Target, an isochorismatase family protein from an Acidobacteriota bacterium: MKHPSILNPRRAALAVIDMQEAFRPMIEGFADYAQRIAVLVQACRTLNVPILVTEQYPKGLGHTVAEIAAHLPEDLTPLEKLTFSACGVQEFDTQLRERHAEQVIVCGIEAHICVSQTVHDLLRLGYQVQLASDAIAARLPQNRDVALQKMTSHGAVMSSVEMAVFELCGAAGTDEFKQIQRLVKELR

Starting nanobody, numbered sequentially rather than by an antibody scheme: QVQLQESGGGLVQAGGSLRLSCKASGILSSSYLLTWYRQAPGKERELVALILYGDLTVTVDSVKGRFTISRDNVQNTVYLEMNNLKPEDTAVYYCNAIDLDTGEEYWGQGTQVTVSS

Co-folded model of the target and the binder:
Amino acid sequence: MKHPSILNPRRAALAVIDMQEAFRPMIEGFADYAQRIAVLVQACRTLNVPILVTEQYPKGLGHTVAEIAAHLPEDLTPLEKLTFSACGVQEFDTQLRERHAEQVIVCGIEAHICVSQTVHDLLRLGYQVQLASDAIAARLPQNRDVALQKMTSHGAVMSSVEMAVFELCGAAGTDEFKQIQRLVKELR
Amino acid sequence: QVQLQESGGGLVQAGGSLRLSCKASGILSSSYLLTWYRQAPGKERELVALILYGDLTVTVDSVKGRFTISRDNVQNTVYLEMNNLKPEDTAVYYCNAIDLDTGEEYWGQGTQVTVSS
């Protein structure tokens, strides 16, 4: 029996927030963040953890970057939003409830805007939120740092991509574990 | 709730310049996504440029380096500076604002830009 703060693949979901092409030139190290999110996406697929993806005004800001989109399920349609918070899109909460999600792993951009407001809404709605902190970015590092502090002070659980992936996997010696080991090598 | 009024269109020769203005009836805070669109005769309306979060600008490839979007918070006005105009830039230009707190979208009436060869 695991502590409630350890991720469980049967109760978890992944939310990828606004990883769109228009932000690529504006965020230092964007390619590294995109790679870490791609690993997290692939791990969630291997472990049958549901994935939600949001896009802010994709007509103008472009779509989810190819590094991530290439690994998404073919039938996944990103949720378009015109609000800061992903919870402003009714379908976002609906999908979480239909999949019986209790833990939401959050990654994406920007830490202090759409990510922070989504996390605070999720916390208000009663979800446990896990911050894949090495996969959460902002244009200015101090805004990322302040956002992570604010979210954790209000109950979000600080985590990382590698930590989340191994908690979801849970055990060595399975075919899933071998796949997870290969994915985690990409973080190195 | 917000009314948008474009101005500054007109007839200009190829290679010329125009500055479009979009005056808002209310305050355009940084929570607004501000966009210029254009629609040529018989074509679909297309995005030209936008400002997100008050300071992040995006310009489409066909006008990159020639068009610049900006805003004046004191005047509650969004500008589109258009340089080195080409006949293919001929269109009605529309101002658009989306309040990212609510998702509410507002459009101006448009201003005609005609570029002669």

All complexes here are modeled, and all binding outcomes are predictions drawn from them, not measurements.

## Trial 1

The binder takes L52R and L56D in CDR2 and D101S in CDR3. L52 rests on target F23 and L61, L56 on F23, M26 and R139, and D101 on F84. Incorporating these substitutions is predicted to reduce affinity sharply. No reliable pose emerges, perhaps because charges suit this largely nonpolar patch poorly. The starting design remains the template for further substitutions.

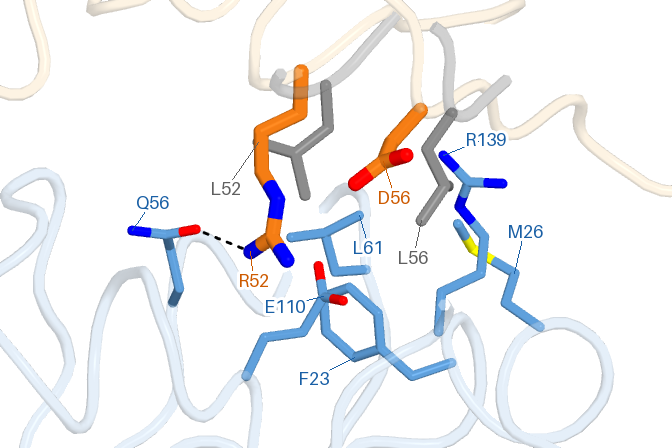
L56D and L52R near target F23, M26 and L61, with old side chains gray, new ones orange and target residues blue. The close-ups each come from a single predicted structure, whose polar contacts are dashed; the text follows the consensus of the predictions, so the two can differ.

## Trial 2

L52R and L56F alter the same CDR2 leucines, while L33N replaces a CDR1 contact with target Y57. The variant loses much of its predicted affinity and is dropped. Its placement is uncertain; the recurrence of R52 makes that charge a suspect, though it is not isolated.

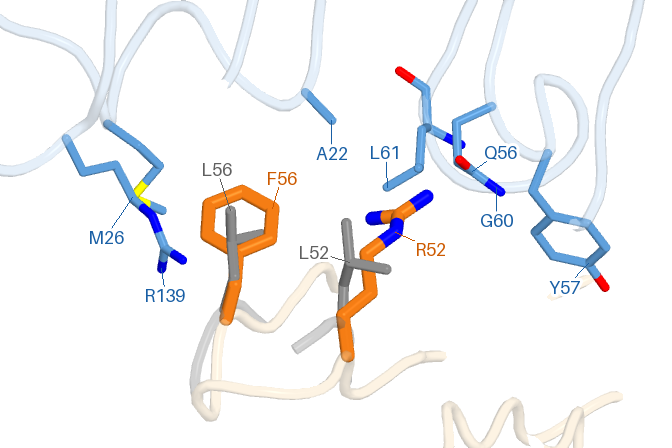
L52R and L56F laid onto the template's pose, near target M26, L61 and R139.

## Trial 3

L52I and L56M revisit those leucines. L100H changes a CDR3 residue that lies against target L82 and F84 and shares a backbone hydrogen bond with F84. Predicted binding far outperforms the template, and this variant replaces it.

I52 keeps L61 but leaves F23, while M56 adds target A22 to the leucine's contacts. H100 stays on F84 and hydrogen-bonds to the L82 backbone instead. Binder S31 and D101 ease off F84. Flexible methionine and polar histidine plausibly fit better, but their contributions cannot be separated.

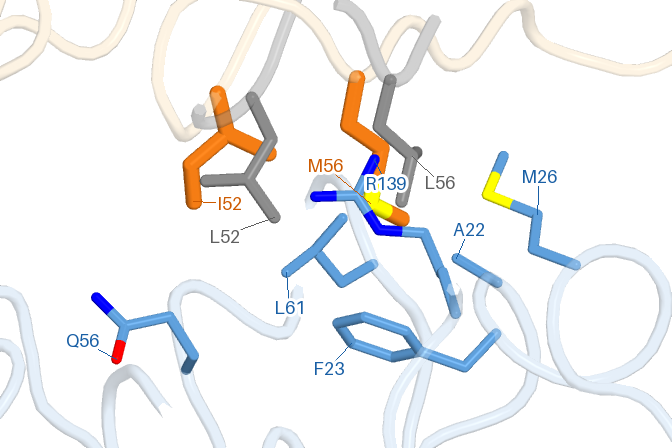
L56M and L52I among target A22, F23, M26 and L61.

## Trial 4

M56F replaces the methionine on target A22, F23, M26 and R139; H100F replaces the histidine at L82 and F84. Incorporating both is expected to reduce affinity, so the template stands. F56 adds L61 and F100 packs against L82 and F84, but the hydrogen bond to L82 disappears and binder I98 leaves target Y57. The added nonpolar contact apparently does not compensate.

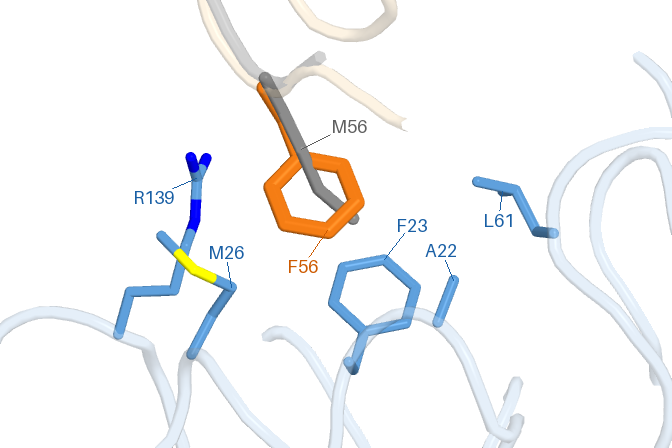
M56F beside target A22, F23, M26, L61 and R139.

## Trial 5

D55E lengthens the CDR2 residue salt-bridged to target R139. V58Q changes a glancing contact with A22, G60 and L61, and I98L a CDR3 contact with Y57 and L82. The variant loses substantial predicted affinity and is set aside. With no dependable pose the cause is unclear, although the salt bridge may need aspartate's shorter reach.

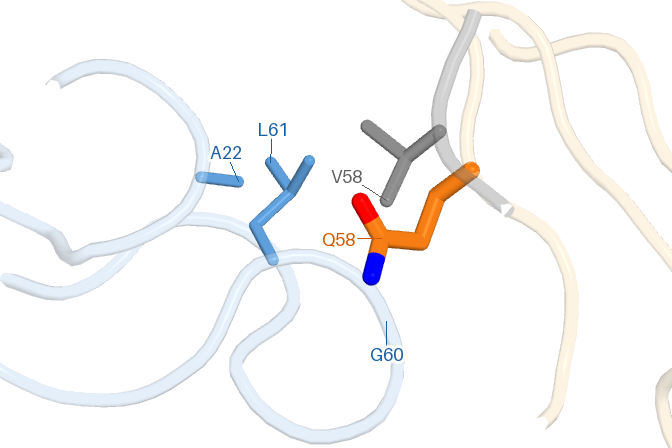
V58Q near target A22, G60 and L61.

## Trial 6

In CDR3, I98R replaces the isoleucine on target Y57 and L82, and G103E a glycine with no consistent contact. Modeled binding outperforms the template, and both substitutions carry forward. R98 keeps only L82, and E103 grazes L82 and T83. Binder I52 picks up target Q56 and H100 packs against L82, while framework L47 leaves Y57. These shifts do not clearly explain the gain.

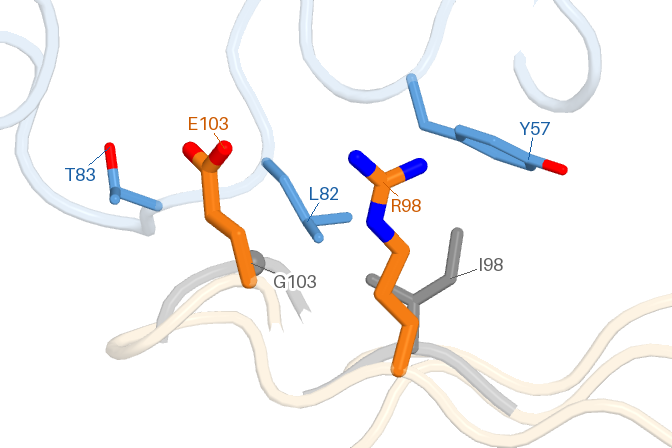
I98R and G103E beside target Y57, L82 and T83.

## Trial 7

D99Y and D101Y replace CDR3 aspartates that only brush target L82 and T83, respectively. Incorporating them is predicted to leave affinity about the same, and the template is kept. Y99 finds no stable partner. Y101 reaches target F84 and hydrogen-bonds to Q117, without evident net benefit.

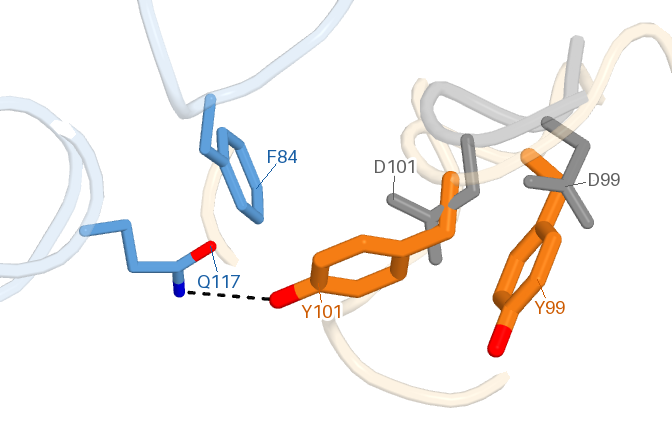
D101Y and D99Y, shown with target F84 and Q117.

## Trial 8

I52F, Y53N and H100N are combined. Binder I52 contacts target Q56 and L61, Y53 in CDR2 sits against F23, F84 and I113, and H100 against L82 and F84. The variant loses heavily in predicted affinity and is discarded. It has no convincing pose; the small asparagines probably leave nonpolar surface uncovered.

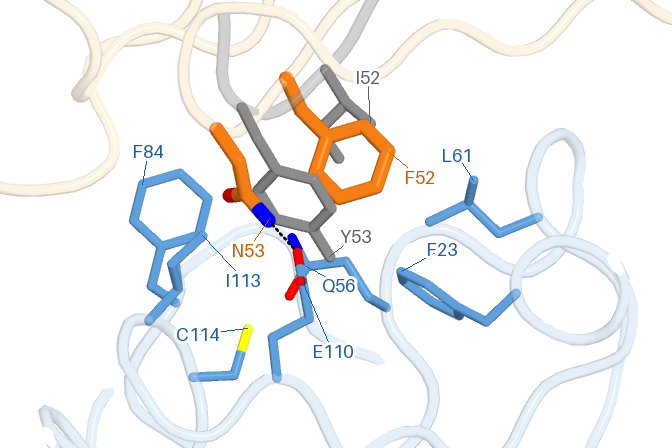
Y53N and I52F near target F23, L61, F84 and I113.

## Trial 9

Y53D, D55F and D99E change the binder's contact with target F23, F84 and I113, its salt bridge to R139, and its light touch on L82. Computed binding falls far below that of the template, which stays. The pose is unresolved. Putting charge against nonpolar residues while removing arginine's partner is a likely cause.

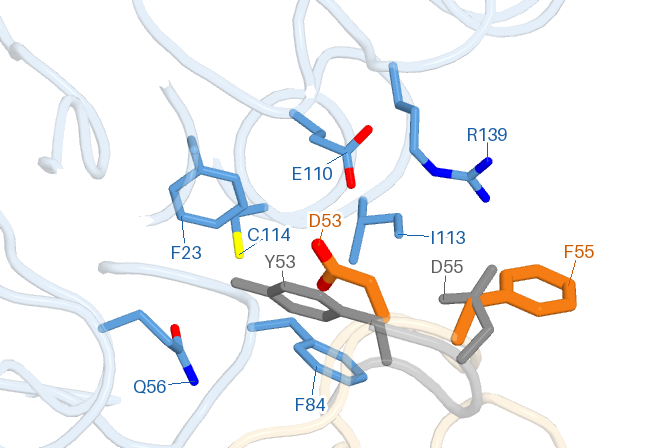
Y53D and D55F near target F23, F84, I113 and R139.

## Trial 10

L33I alters the leucine now on target Y57 and L82, and D55Y the partner of R139. Incorporating the pair is predicted to cut affinity steeply, and neither is kept. The binder cannot be placed reliably. Tyrosine cannot supply the salt bridge, though branching at 33 may also matter.

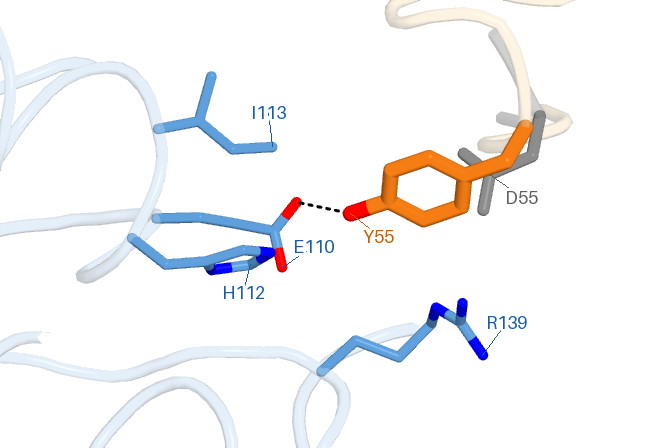
D55Y near target E110, H112, I113 and R139.

## Trial 11

L33I returns with D55W at the R139 salt bridge and I52L at target Q56 and L61. The variant loses much of its expected affinity, leaving the template unchanged. Again no trustworthy pose results. Leucine at 52 worked in the starting model, so suspicion falls mainly on positions 55 and 33.

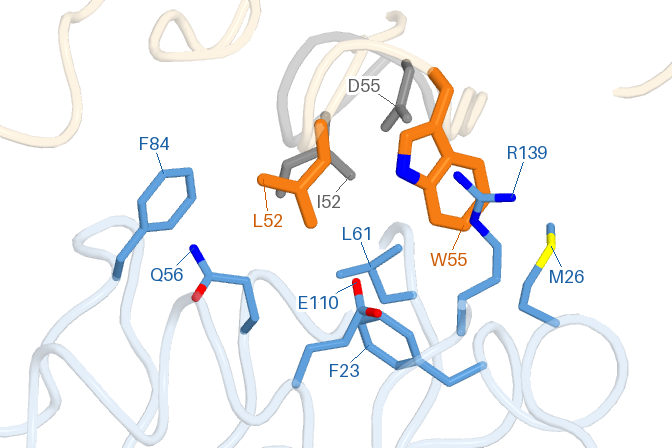
I52L and D55W near target Q56, L61 and R139.

## Trial 12

L33V and R98E change binder residues on target L82, with L33 also on Y57. Y53M replaces the ring against F23, F84 and I113. Predicted binding greatly underperforms the template, which is retained.

V33 keeps only Y57, while M53 preserves the tyrosine's partners. E98 stays on L82, hydrogen-bonds to Y57 and forms a salt bridge with target K59. Binder I52 trades Q56 for Y57 and M56 gains L61, but framework Y37 loses its hydrogen bond to Y57 and L47 leaves K59. The new polar contacts may come at the expense of framework support.

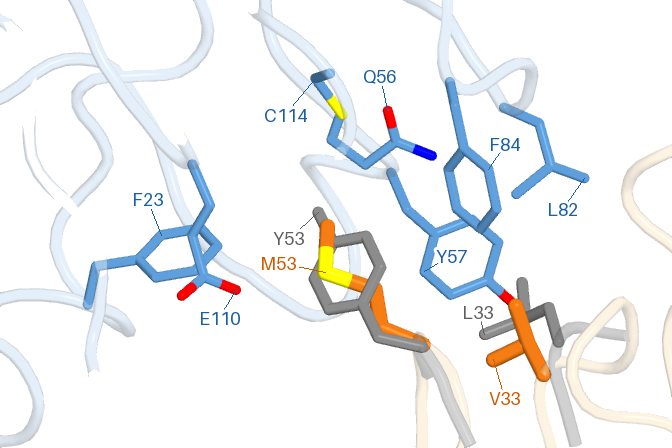
Y53M and L33V near target F23, Y57, L82 and F84.

## Trial 13

T35P replaces a CDR1 contact with target Y57. I52N and Y53N alter the CDR2 pair covering Q56, L61, F23, F84 and I113. Incorporating them is expected to weaken binding severely, and they are dropped. No credible pose remains to interpret, but proline may distort the backbone while the asparagines sacrifice hydrophobic packing.

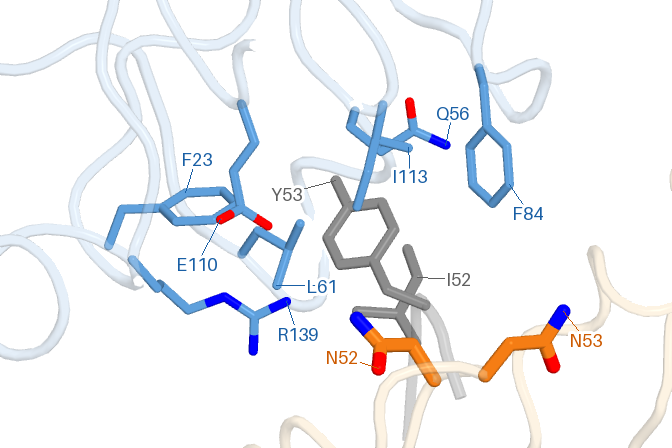
Y53N and I52N laid onto the template's pose, near target F23, L61 and F84.

## Trial 14

Y53H changes the ring against target F23, F84 and I113, and V58I enlarges the valine skimming A22, G60 and L61. The variant suffers a large predicted loss of affinity and is not adopted. H53 retains the tyrosine's partners and hydrogen-bonds to target E110, while I58 settles on L61. The contacts do not explain the loss; tyrosine may simply fill this site better.

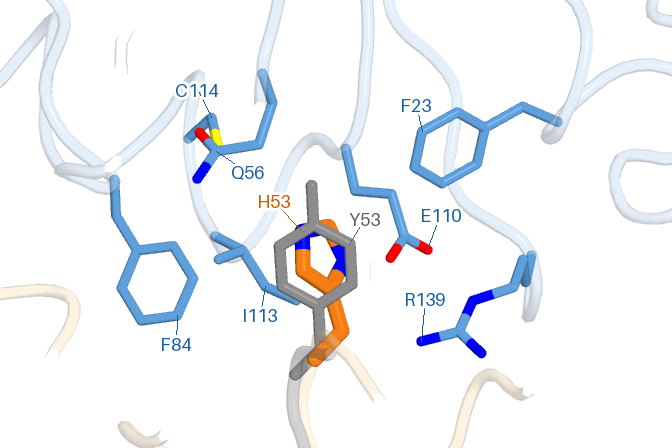
Y53H among target F23, F84, E110 and I113.

## Trial 15

R98I restores isoleucine at the contact with target L82, alongside D99Y and D101Y at the aspartates brushing L82 and T83. Modeled binding outperforms the template, and all three are adopted.

I98 stays on L82, and Y99 still lacks a steady partner. Y101 packs against target F84 and Q117, hydrogen-bonding to the latter. Binder E103 settles onto L82 and T83, while I52 leaves Q56 and H100 stops packing on L82. This variant differs from trial 7 only at 98, suggesting that isoleucine suits the nonpolar L82 better than arginine when the tyrosines are present.

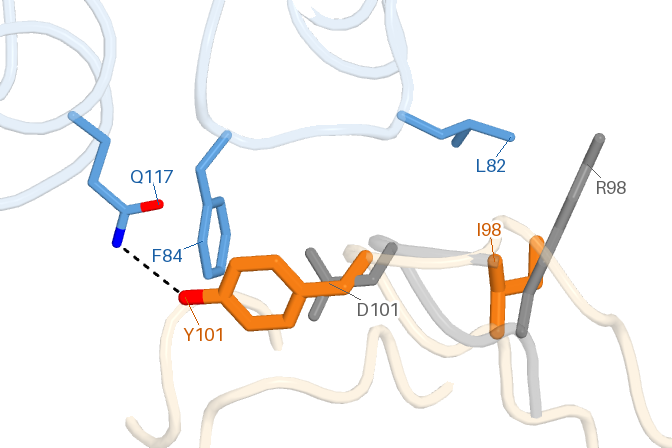
D101Y and R98I beside target L82, F84 and Q117.

## Trial 16

S31G removes a faint CDR1 contact with target F84, and I52R replaces the isoleucine on L61. Incorporating both is predicted to reduce affinity drastically, so the template stands. The pose is indeterminate, as with every R52 variant, consistent with a long, charged side chain fitting poorly here.

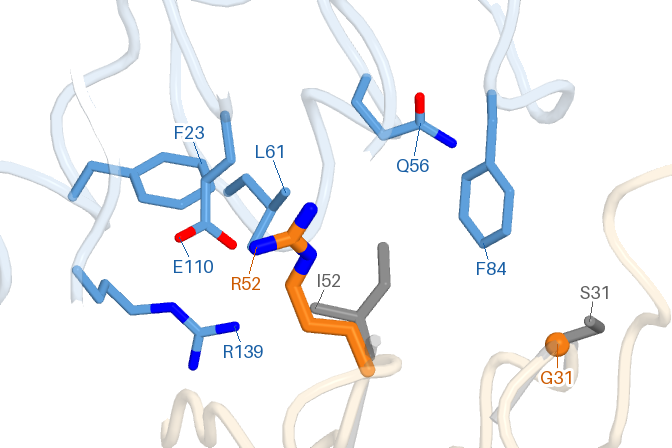
I52R and S31G laid onto the template's pose, near target L61 and F84.

## What the predictions favor

The best design comes from trial 15 and carries L52I, L56M, D99Y, L100H, D101Y and G103E. Its interface is confidently modeled, and its predicted binding far exceeds the starting design's.

Final sequence: QVQLQESGGGLVQAGGSLRLSCKASGILSSSYLLTWYRQAPGKERELVALIIYGDMTVTVDSVKGRFTISRDNVQNTVYLEMNNLKPEDTAVYYCNAIYHYTEEEYWGQGTQVTVSS

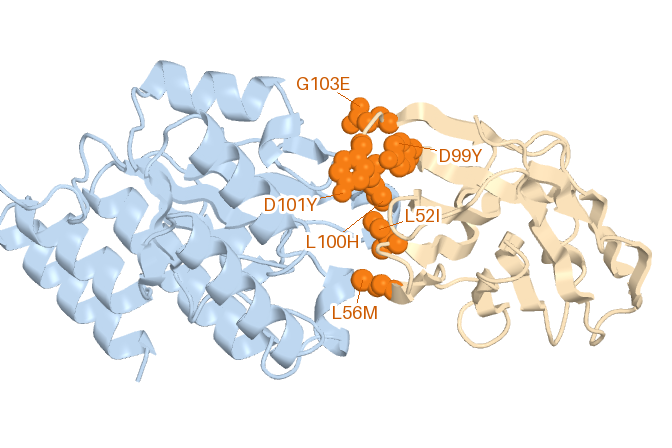
The final complex, with the target pale blue, the binder pale orange and side chains differing from the start as orange spheres.

In CDR2, the predictions favor aliphatic I52 on target L61, aromatic Y53 against F23, F84 and I113, acidic D55 at R139, and flexible, nonpolar M56 across A22, F23 and M26. Binder L33, Y37 and L50 hold target Y57 through packing and a hydrogen bond, with L47 on K59.

In CDR3, they favor hydrophobic I98 on target L82 and rings at F84 that also hydrogen-bond: H100 to the L82 backbone and Y101 to Q117. Binder E103 lies along L82 and T83.

They disfavor arginine at binder position 52 and replacing L33, Y53 or D55, although these substitutions are only tested in combinations. Extra polar contacts alone do not ensure better predicted binding.